Antibody Fv swaps against Entamoeba histolytica histidine triad nucleotide-binding protein

The target is the histidine triad nucleotide-binding protein from Entamoeba histolytica: MADSCIFCKIAQKQIPSTIVYEDDEIFAFKDINPIAPIHILVIPKQHIASLNEITEENEAFIGKVLYKVSLIGKKECPEGYRVVNNIGEDAGQTVKHIHFHILGGKKLAWDKL

Starting Fv, numbered sequentially along each chain: VH: QVQLQESGPGLVKPSETLSLTCTVSGFSPKYRLDHWVRQAPGKGLEWLGVIFSPIFDDYNTPFTSRLTISVDTSKNQFSLKLSSVTAADTAVYYCARADDDPIEHWGQGTLVTVSS VL: EIVLTQSPDFQSVTPKEKVTITCRASQSVDSSLHWYQQKPDQSPKLLIKHASTLLSGIPSRFSGSGSGTDFTLTINSLEAEDAATYYCQQDYSILYTFGQGTKLEIK

The two are predicted to dock like this:
């Protein structure tokens, strides 16, 4: 579904980005204001608002996305990385398109979520 | 609540540069699109351009040579500069913000008159 | 550039009547078509997003429909405060465009 989504526009290359990885199903790009030396966003190309929208019909697809997250994470952050997915206002989600943050390139404090 | 407020001179001489600033208060999401829109007296809304700060800006085709949109993150502001103005640029200028949805937050608008 | 053409440009309407405004896009914008109301000396106000989703606080007499290239805004029983200019707007492209506007007046 095409709508006002900024991440859909990034995946369609209407808004330019620094691309880390791309295939038919996912798009991965560097965050514009990184909070760690490595800060990558991995998104499905299809628009799914959040993990709350996952059903039995598309659960396998999200598994594919997470597999790609792991491949990118291992390559970019061989010493380890944190994967973050924020759902809803209390978690700080402002773009309603599933995005997984990969954070790494330094030690990440557990109390700095 | 997000609030946007335009500021700048209400009168600009022909051939000079129109310069406006939008000051944003309230919550500012990291991923956002900031826009300028204008409306000539008795006319419709005309989209001027957008910035996805700091890496990307784009403009309505007639304005690509005259219009610059910029951001001052430390002041939570974005600005418009329109060069070589004529009487045709007389309009109410609105700043506006979109994040995950269409433009919902608009400034009150400021009239800029281009006259000798 | 995606051109949005509204119809009619102007309509004088009797209260309690049904009003229909159309917007035709020069190419498909899927459902990325939005409707704004603007009263004199005011900023535009978003009424309907994504073709058919009514914003909170907007009276239920307003509705929107369509997808692709043909869109409709409907006011099912016009009230006096609905006298305004209405604009469609697309954000399917990062290069946003507005329709030329439809002015509604009360007879």
């Amino acid at each position: 579904m095409a709508d006002s989504c900024i991440f859909c526009k990034i995946a369609q290359k209407q808004i330019p980005s620094t691309i880390v990885y791309e295939d038919d199903e996912i798009f991965a790009f560097k965050d514009i204001n990184p909070i760690a030396p490595i800060h990558i966003l991995v998104i499905p190309k299809q628009h799914i608002a959040s993990l709350n929208e996952i059903t039995e019909e598309n659960e396998a697809f999200i598994g594919k996305v997470l597999y790609k997250v792991s491949l990118i994470g291992k390559k970019e952050c061989p010493e380890g990385y944190r994967v973050v997915n924020n759902i809803g206002e209390d978690a700080g989600q402002t773009v309603k398109h599933i995005h997984f943050h990969i954070l790494g390139g330094k030690k990440l404090a557990w109390d700095k979520l | 609540q997000v609030q946007l407020q335009e500021s700048g001179p209400g009168l600009v001489k022909p051939s000079e540069t129109l310069s406006l600033t939008c000051t944003v208060s309230g919550f500012s999401p990291k991923y956002r699109l900031d826009h300028w829109v204008r409306q000539a007296p008795g006319k419709g809304l005309e989209w001027l351009g957008v910035i996805f700060s700091p890496i990307f800006d784009d403009y309505n085709t007639p304005f690509t040579s005259r219009l610059t949109i910029s951001v001052d993150t430390s002041k939570n502001q974005f600005s418009l500069k329109l060069s070589s103005v004529t009487a045709a640029d007389t309009a109410v200028y609105y700043c506006a913000r979109a994040d995950d949805d269409p433009i919902e937050h608009w400034g009150q608008g400021t009239l800029v008159t281009v006259s000798s | 550039e995606i051109v949005l053409t509204q119809s009619p440009d102007f309509q004088s309407v009797t209260p309690k009547e049904k009003v229909t405004i159309t917007c035709r896009a020069s190419q498909s914008v899927d459902s990325s078509l939005h409707w704004y109301q603007q009263k004199p000396d005011q900023s535009p106000k978003l009424l309907i997003k994504h073709a058919s989703t009514l914003l909170s606080g907007i009276p239920s007499r307003f509705s929107g429909s369509g997808s692709g290239t043909d869109f409709t805004l409907t006011i099912n029983s016009l009230e006096a405060e609905d006298a305004a200019t209405y604009y469609c707007q697309q954000d399917y492209s990062i290069l946003y465009t507005f329709g030329q506007g439809t002015k509604l007046e009360i007879k």

All structures and binding effects here are computed predictions, not measurements.

1. In the VL Y92→K design, the predicted interaction with the target is slightly strengthened. This CDR-L3 position hydrogen bonds to target Q14 through its backbone, which lysine does just as tyrosine did, so the contacts don't explain the small gain. This design becomes the parent.

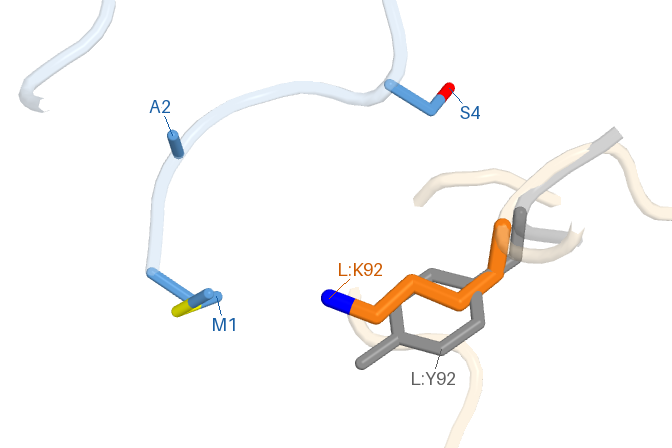
VL Y92→K near target M1, A2 and S4, with the old side chain gray, the new one orange and target residues blue. The close-ups each come from a single predicted structure, whose polar contacts are dashed; the text counts only contacts that most of the models share.

2. With VH S53→K, VH D57→E and VL S31→T included, the binder is expected to track the parent closely. In CDR-H2, VH S53 only grazes target I32, whereas the longer lysine lies against it and hydrogen bonds to target N33. VL T31 adds a hydrogen bond to the backbone of target M1, and VH position 57 stays unengaged. Losses elsewhere, including VH F52 against target I10, may offset the additions. The parent stays.

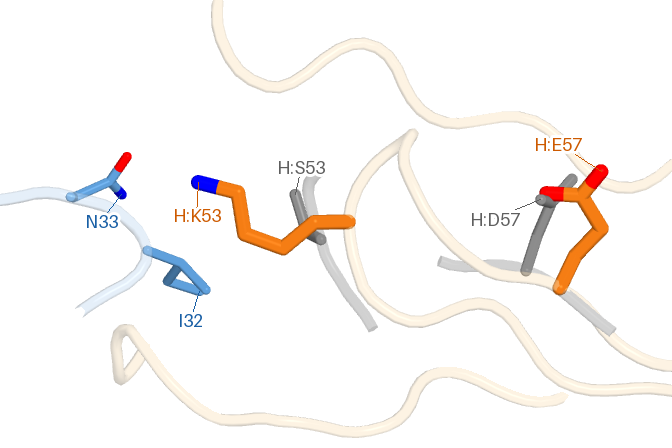
VH S53→K and VH D57→E, shown with target I32 and N33.

3. Combining VH Y31→V, VH D99→Y and VL I94→M hurts predicted binding badly. In the parent, VH Y31 of CDR-H1 nestles among target F7, I32, L41 and V95 and hydrogen bonds to target D31. VH D99 brushes target I6, and VL I94 rests on target K9, Q14 and I15. The new complex cannot be modelled reliably. Valine lacks tyrosine's reach and hydroxyl, making it a plausible culprit, but it isn't tested alone. None of the swaps is kept.

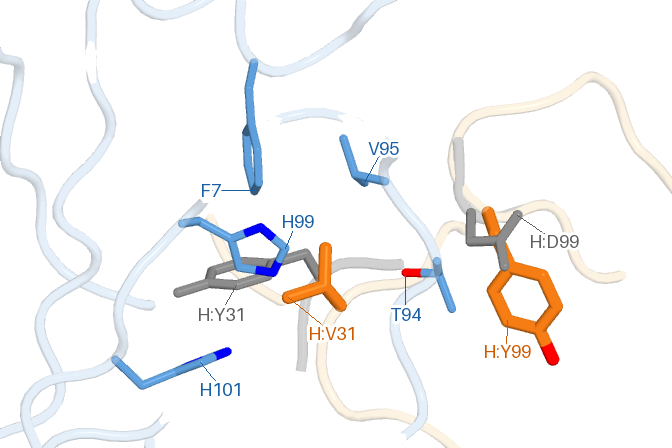
VH Y31→V and VH D99→Y near target F7, T94 and V95, with the parent overlaid on the new pose.

4. In the design with VH L33→V and VH D99→L, the modelled interaction is greatly weakened. VH V33 still meets target I6, while VH L99 in CDR-H3 trades a marginal contact with that residue for one with target T94. CDR-H1 contacts shift, with VH F27 leaving target T94 and VH Y31 leaving target I32. The original residues may help position that loop, though either swap could be responsible. Both are dropped.

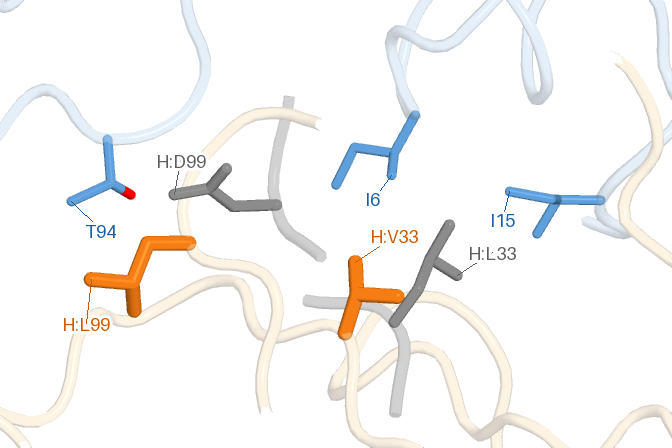
VH L33→V and VH D99→L beside target I6, I15 and T94.

5. With VL I94→M alone, the binder is predicted to match the parent. Methionine covers the same target residues, K9, Q14 and I15, and keeps the backbone hydrogen bond to Q14, so either hydrophobic side chain seems to fit. That points toward the VH swaps as the trouble in design 3. The parent keeps isoleucine.

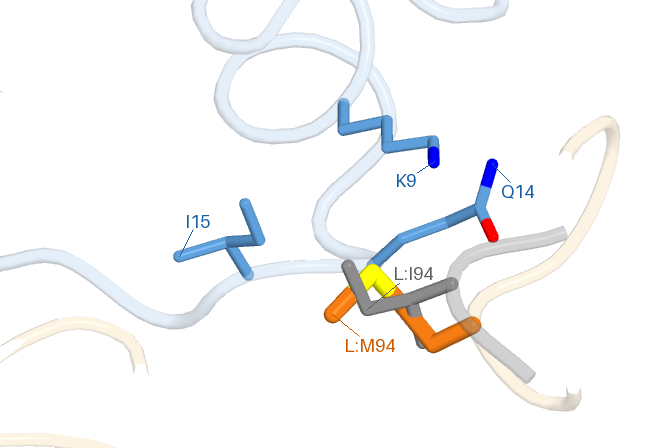
VL I94→M against target K9, Q14 and I15.

6. The VL D30→G swap is neutral for predicted binding. Neither residue holds a steady target contact from this CDR-L1 position, which may be why removing the side chain costs nothing. Neighboring VL S31 picks up target M1 without evident benefit, and the swap is not kept.

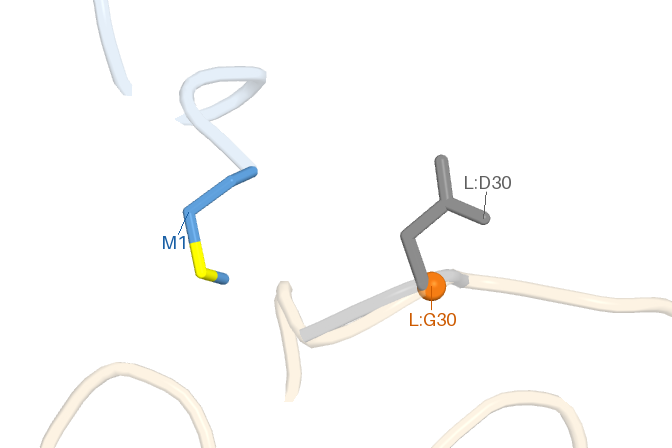
VL D30→G, shown with target M1.

7. In the design carrying VL K92→D and VL S93→Y, the computed interaction is far weaker. The parent's VL K92 backbone bonds to target Q14, and VL S93 sits at the fringe of target K9 and Q14. No trustworthy pose emerges afterward, so it is only a guess that the reversed charge or added bulk disturbs CDR-L3. The parent stands.

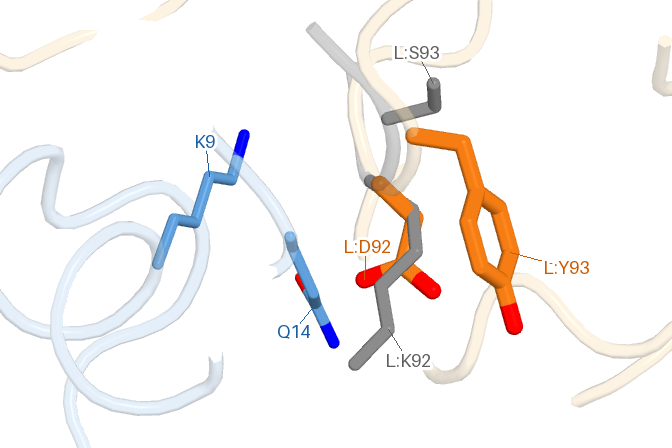
VL K92→D and VL S93→Y near target K9 and Q14, with the parent overlaid on the new pose.

8. With VH K30→N, VH F56→I and VH D100→E together, the binder is expected to fall far short of the parent. Each swap alters a working contact: VH K30 forms a salt bridge with target D31, VH F56 covers target I15 and P16, and VH D100 lies against target V95 and K96, bonding to the latter's backbone. Asparagine cannot form that salt bridge, but the new pose is too uncertain to apportion blame. All are discarded.

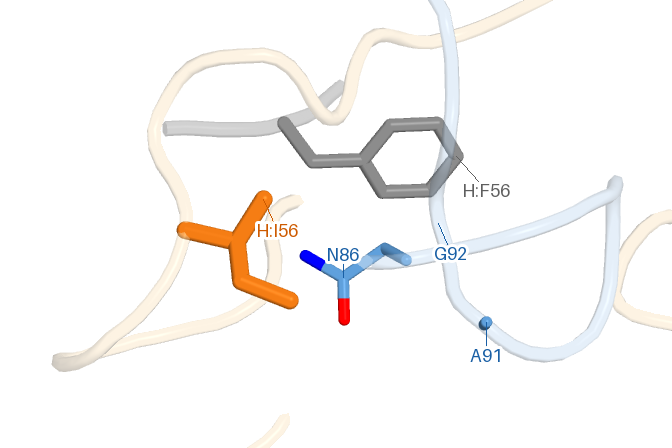
VH F56→I near target N86, A91 and G92, with the parent overlaid on the new pose.

9. Pairing VL K92→Y with VL S93→D hurts predicted binding. The restored tyrosine keeps the backbone bond to target Q14 and adds contact with target A2, while aspartate skims target K9 and Q14 as serine did. Nearby, VL D91 loses a hydrogen bond to target S4. That loss and the undoing of design 1 may both contribute. Neither swap is carried forward.

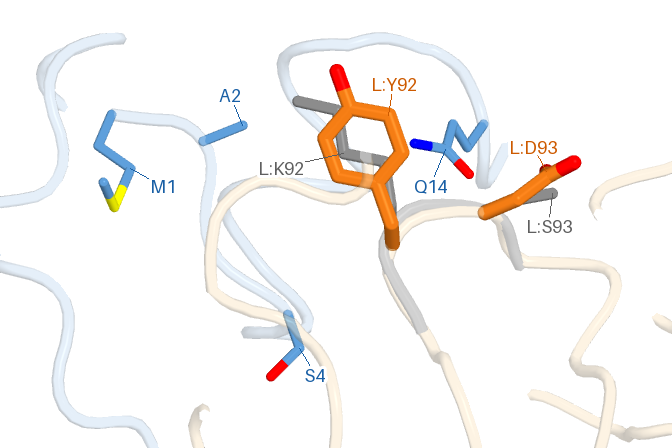
VL K92→Y and VL S93→D with target M1, A2, S4 and Q14.

10. In the VH F56→D design, the predicted interaction is weakened. The CDR-H2 phenylalanine lies across target I15 and P16, whereas aspartate finds no lasting contact. This nonpolar patch probably suits a broad hydrophobic ring better than a short, charged group that prefers water. Phenylalanine stays.

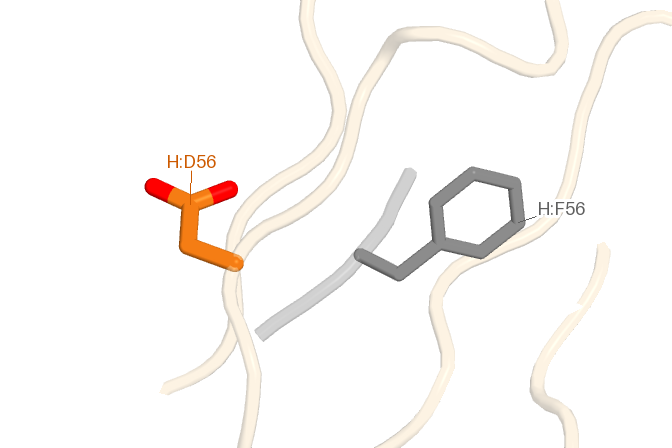
VH F56→D with the parent overlaid on the new pose and no target residue close enough to draw.

11. With VH D99→E included, the binder is expected to stay level with the parent. Both acids only graze target I6. Keeping the charge is tolerated, while the designs with tyrosine or leucine here fare much worse. That hints at a preference for an acid, although both of those carry other swaps. The parent is unchanged.

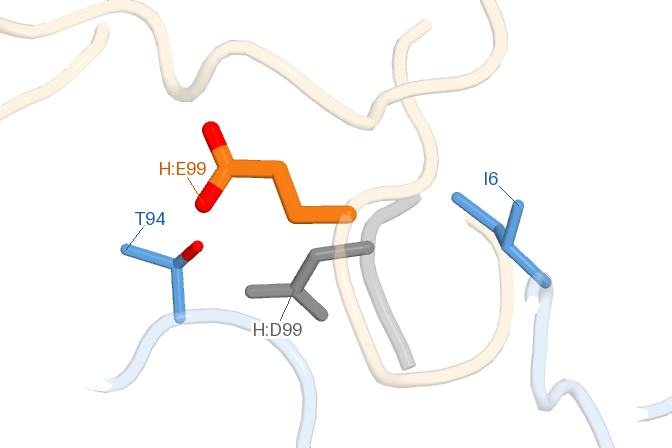
VH D99→E near target I6 and T94.

12. Together, VH R32→Y, VH I55→T and VL S31→T help predicted binding. VH position 32 remains at the edge of target I6, VH T55 gives up isoleucine's contact with target I32, and VL T31 gains one with target M1. Meanwhile VH Y31 adds packing against target I6 and a hydrogen bond to the target I32 backbone. Better seating of CDR-H1 is possible, but those gains also appear in the weaker design 10, so they don't settle the cause. All three swaps enter the new parent.

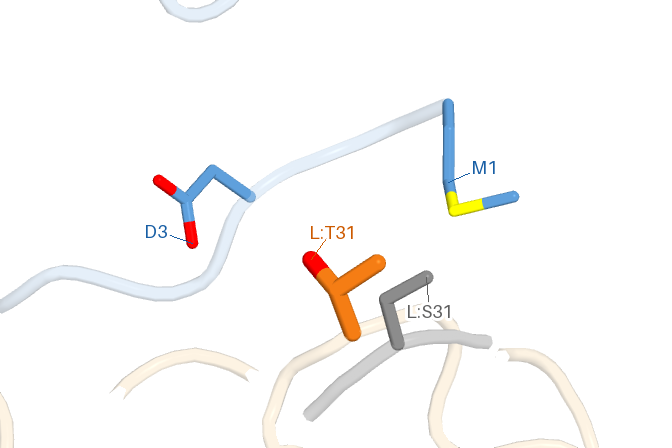
VL S31→T beside target M1 and D3.

13. In the design with VH D58→K and VL T31→S, the modelled interaction is preserved. VH position 58 has no stable contact with either charge. VL S31 gives up threonine's packing on target M1 and just reaches target D3. Unless the swaps cancel out, that threonine seems to matter little. Neither is adopted.

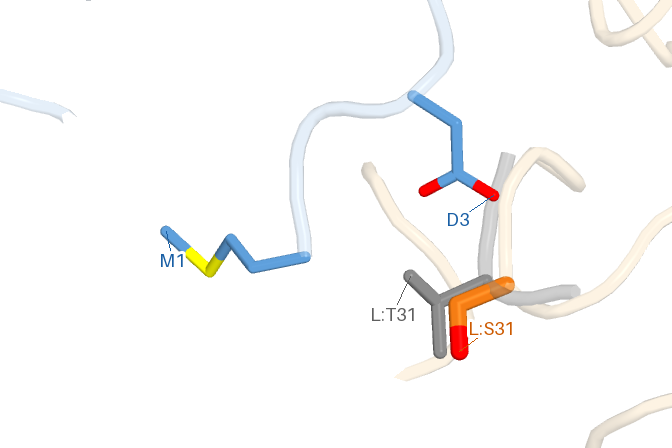
VL T31→S beside target M1 and D3.

14. With VH K30→S, VL D30→S and VL K92→Y included, the binder is predicted to underperform the parent. VH K30 pairs with target D31 and hydrogen bonds to the target N33 backbone, and the short serine does neither. VL position 30 stays peripheral, and VL Y92 keeps the bond to target Q14 while touching target A2. The lost salt bridge is a likely cost, though reversing design 1 may add to it. The parent is retained.

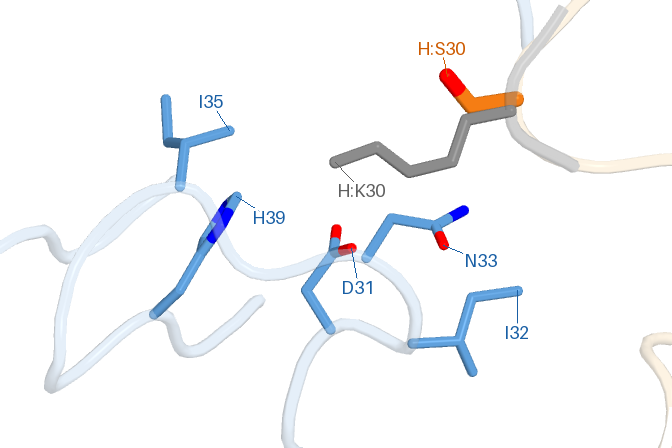
VH K30→S near target D31, I32 and N33.

15. The VH D58→K and VH D101→G pair helps predicted binding slightly. Neither position steadily touches the target before or after, so direct contacts offer no explanation. Glycine may let CDR-H3 relax, or shedding negative charge may help, but neither swap is tested alone. Both are kept.

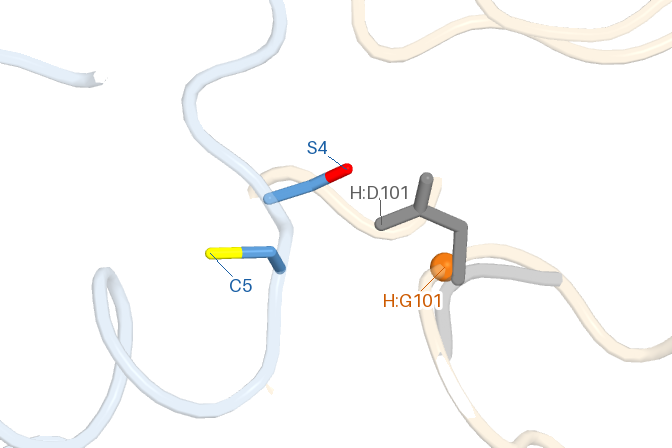
VH D101→G, shown with target S4 and C5.

Design 15 is the best overall, with a confidently modelled interface and far better predicted binding than the start. It carries VH R32→Y, I55→T, D58→K and D101→G, plus VL S31→T and Y92→K.

Final sequence: VH: QVQLQESGPGLVKPSETLSLTCTVSGFSPKYYLDHWVRQAPGKGLEWLGVIFSPTFDKYNTPFTSRLTISVDTSKNQFSLKLSSVTAADTAVYYCARADDGPIEHWGQGTLVTVSS VL: EIVLTQSPDFQSVTPKEKVTITCRASQSVDTSLHWYQQKPDQSPKLLIKHASTLLSGIPSRFSGSGSGTDFTLTINSLEAEDAATYYCQQDKSILYTFGQGTKLEIK

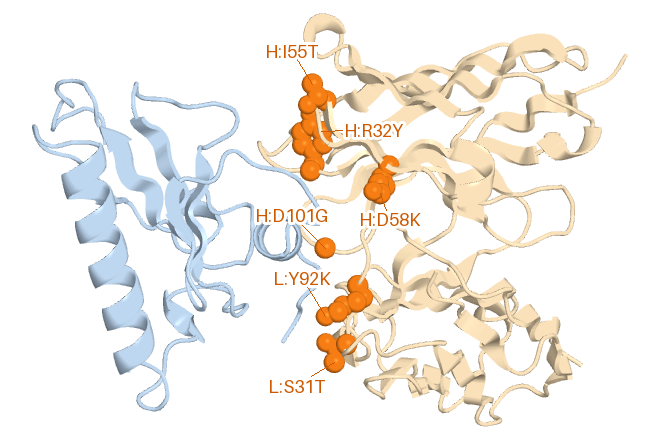
The final complex, with the target pale blue, the binder pale orange and side chains that differ from the start as orange spheres.

Against this target, the predictions favor keeping the central contacts and tuning their surroundings. In VH, that means a long positive side chain at 30 for target D31, tyrosine at 31 to bond to that acid and fill the hydrophobic site around target F7, and a nonpolar ring at 56 for target I15 and P16. VH L33, F52 and D100 supply further contacts, and VH 99 accepts either acid. In VL, the backbone at 92 and 94 holds target Q14, with lysine slightly preferred over tyrosine at 92 and either isoleucine or methionine fitting at 94.

The clearest thing to avoid is aspartate at VH 56. On the less certain evidence of combined swaps, the predictions also disfavor shrinking VH 30, 31 or 33, placing leucine or tyrosine at VH 99, and introducing an acid at VL 92 or an acid or bulky ring at VL 93.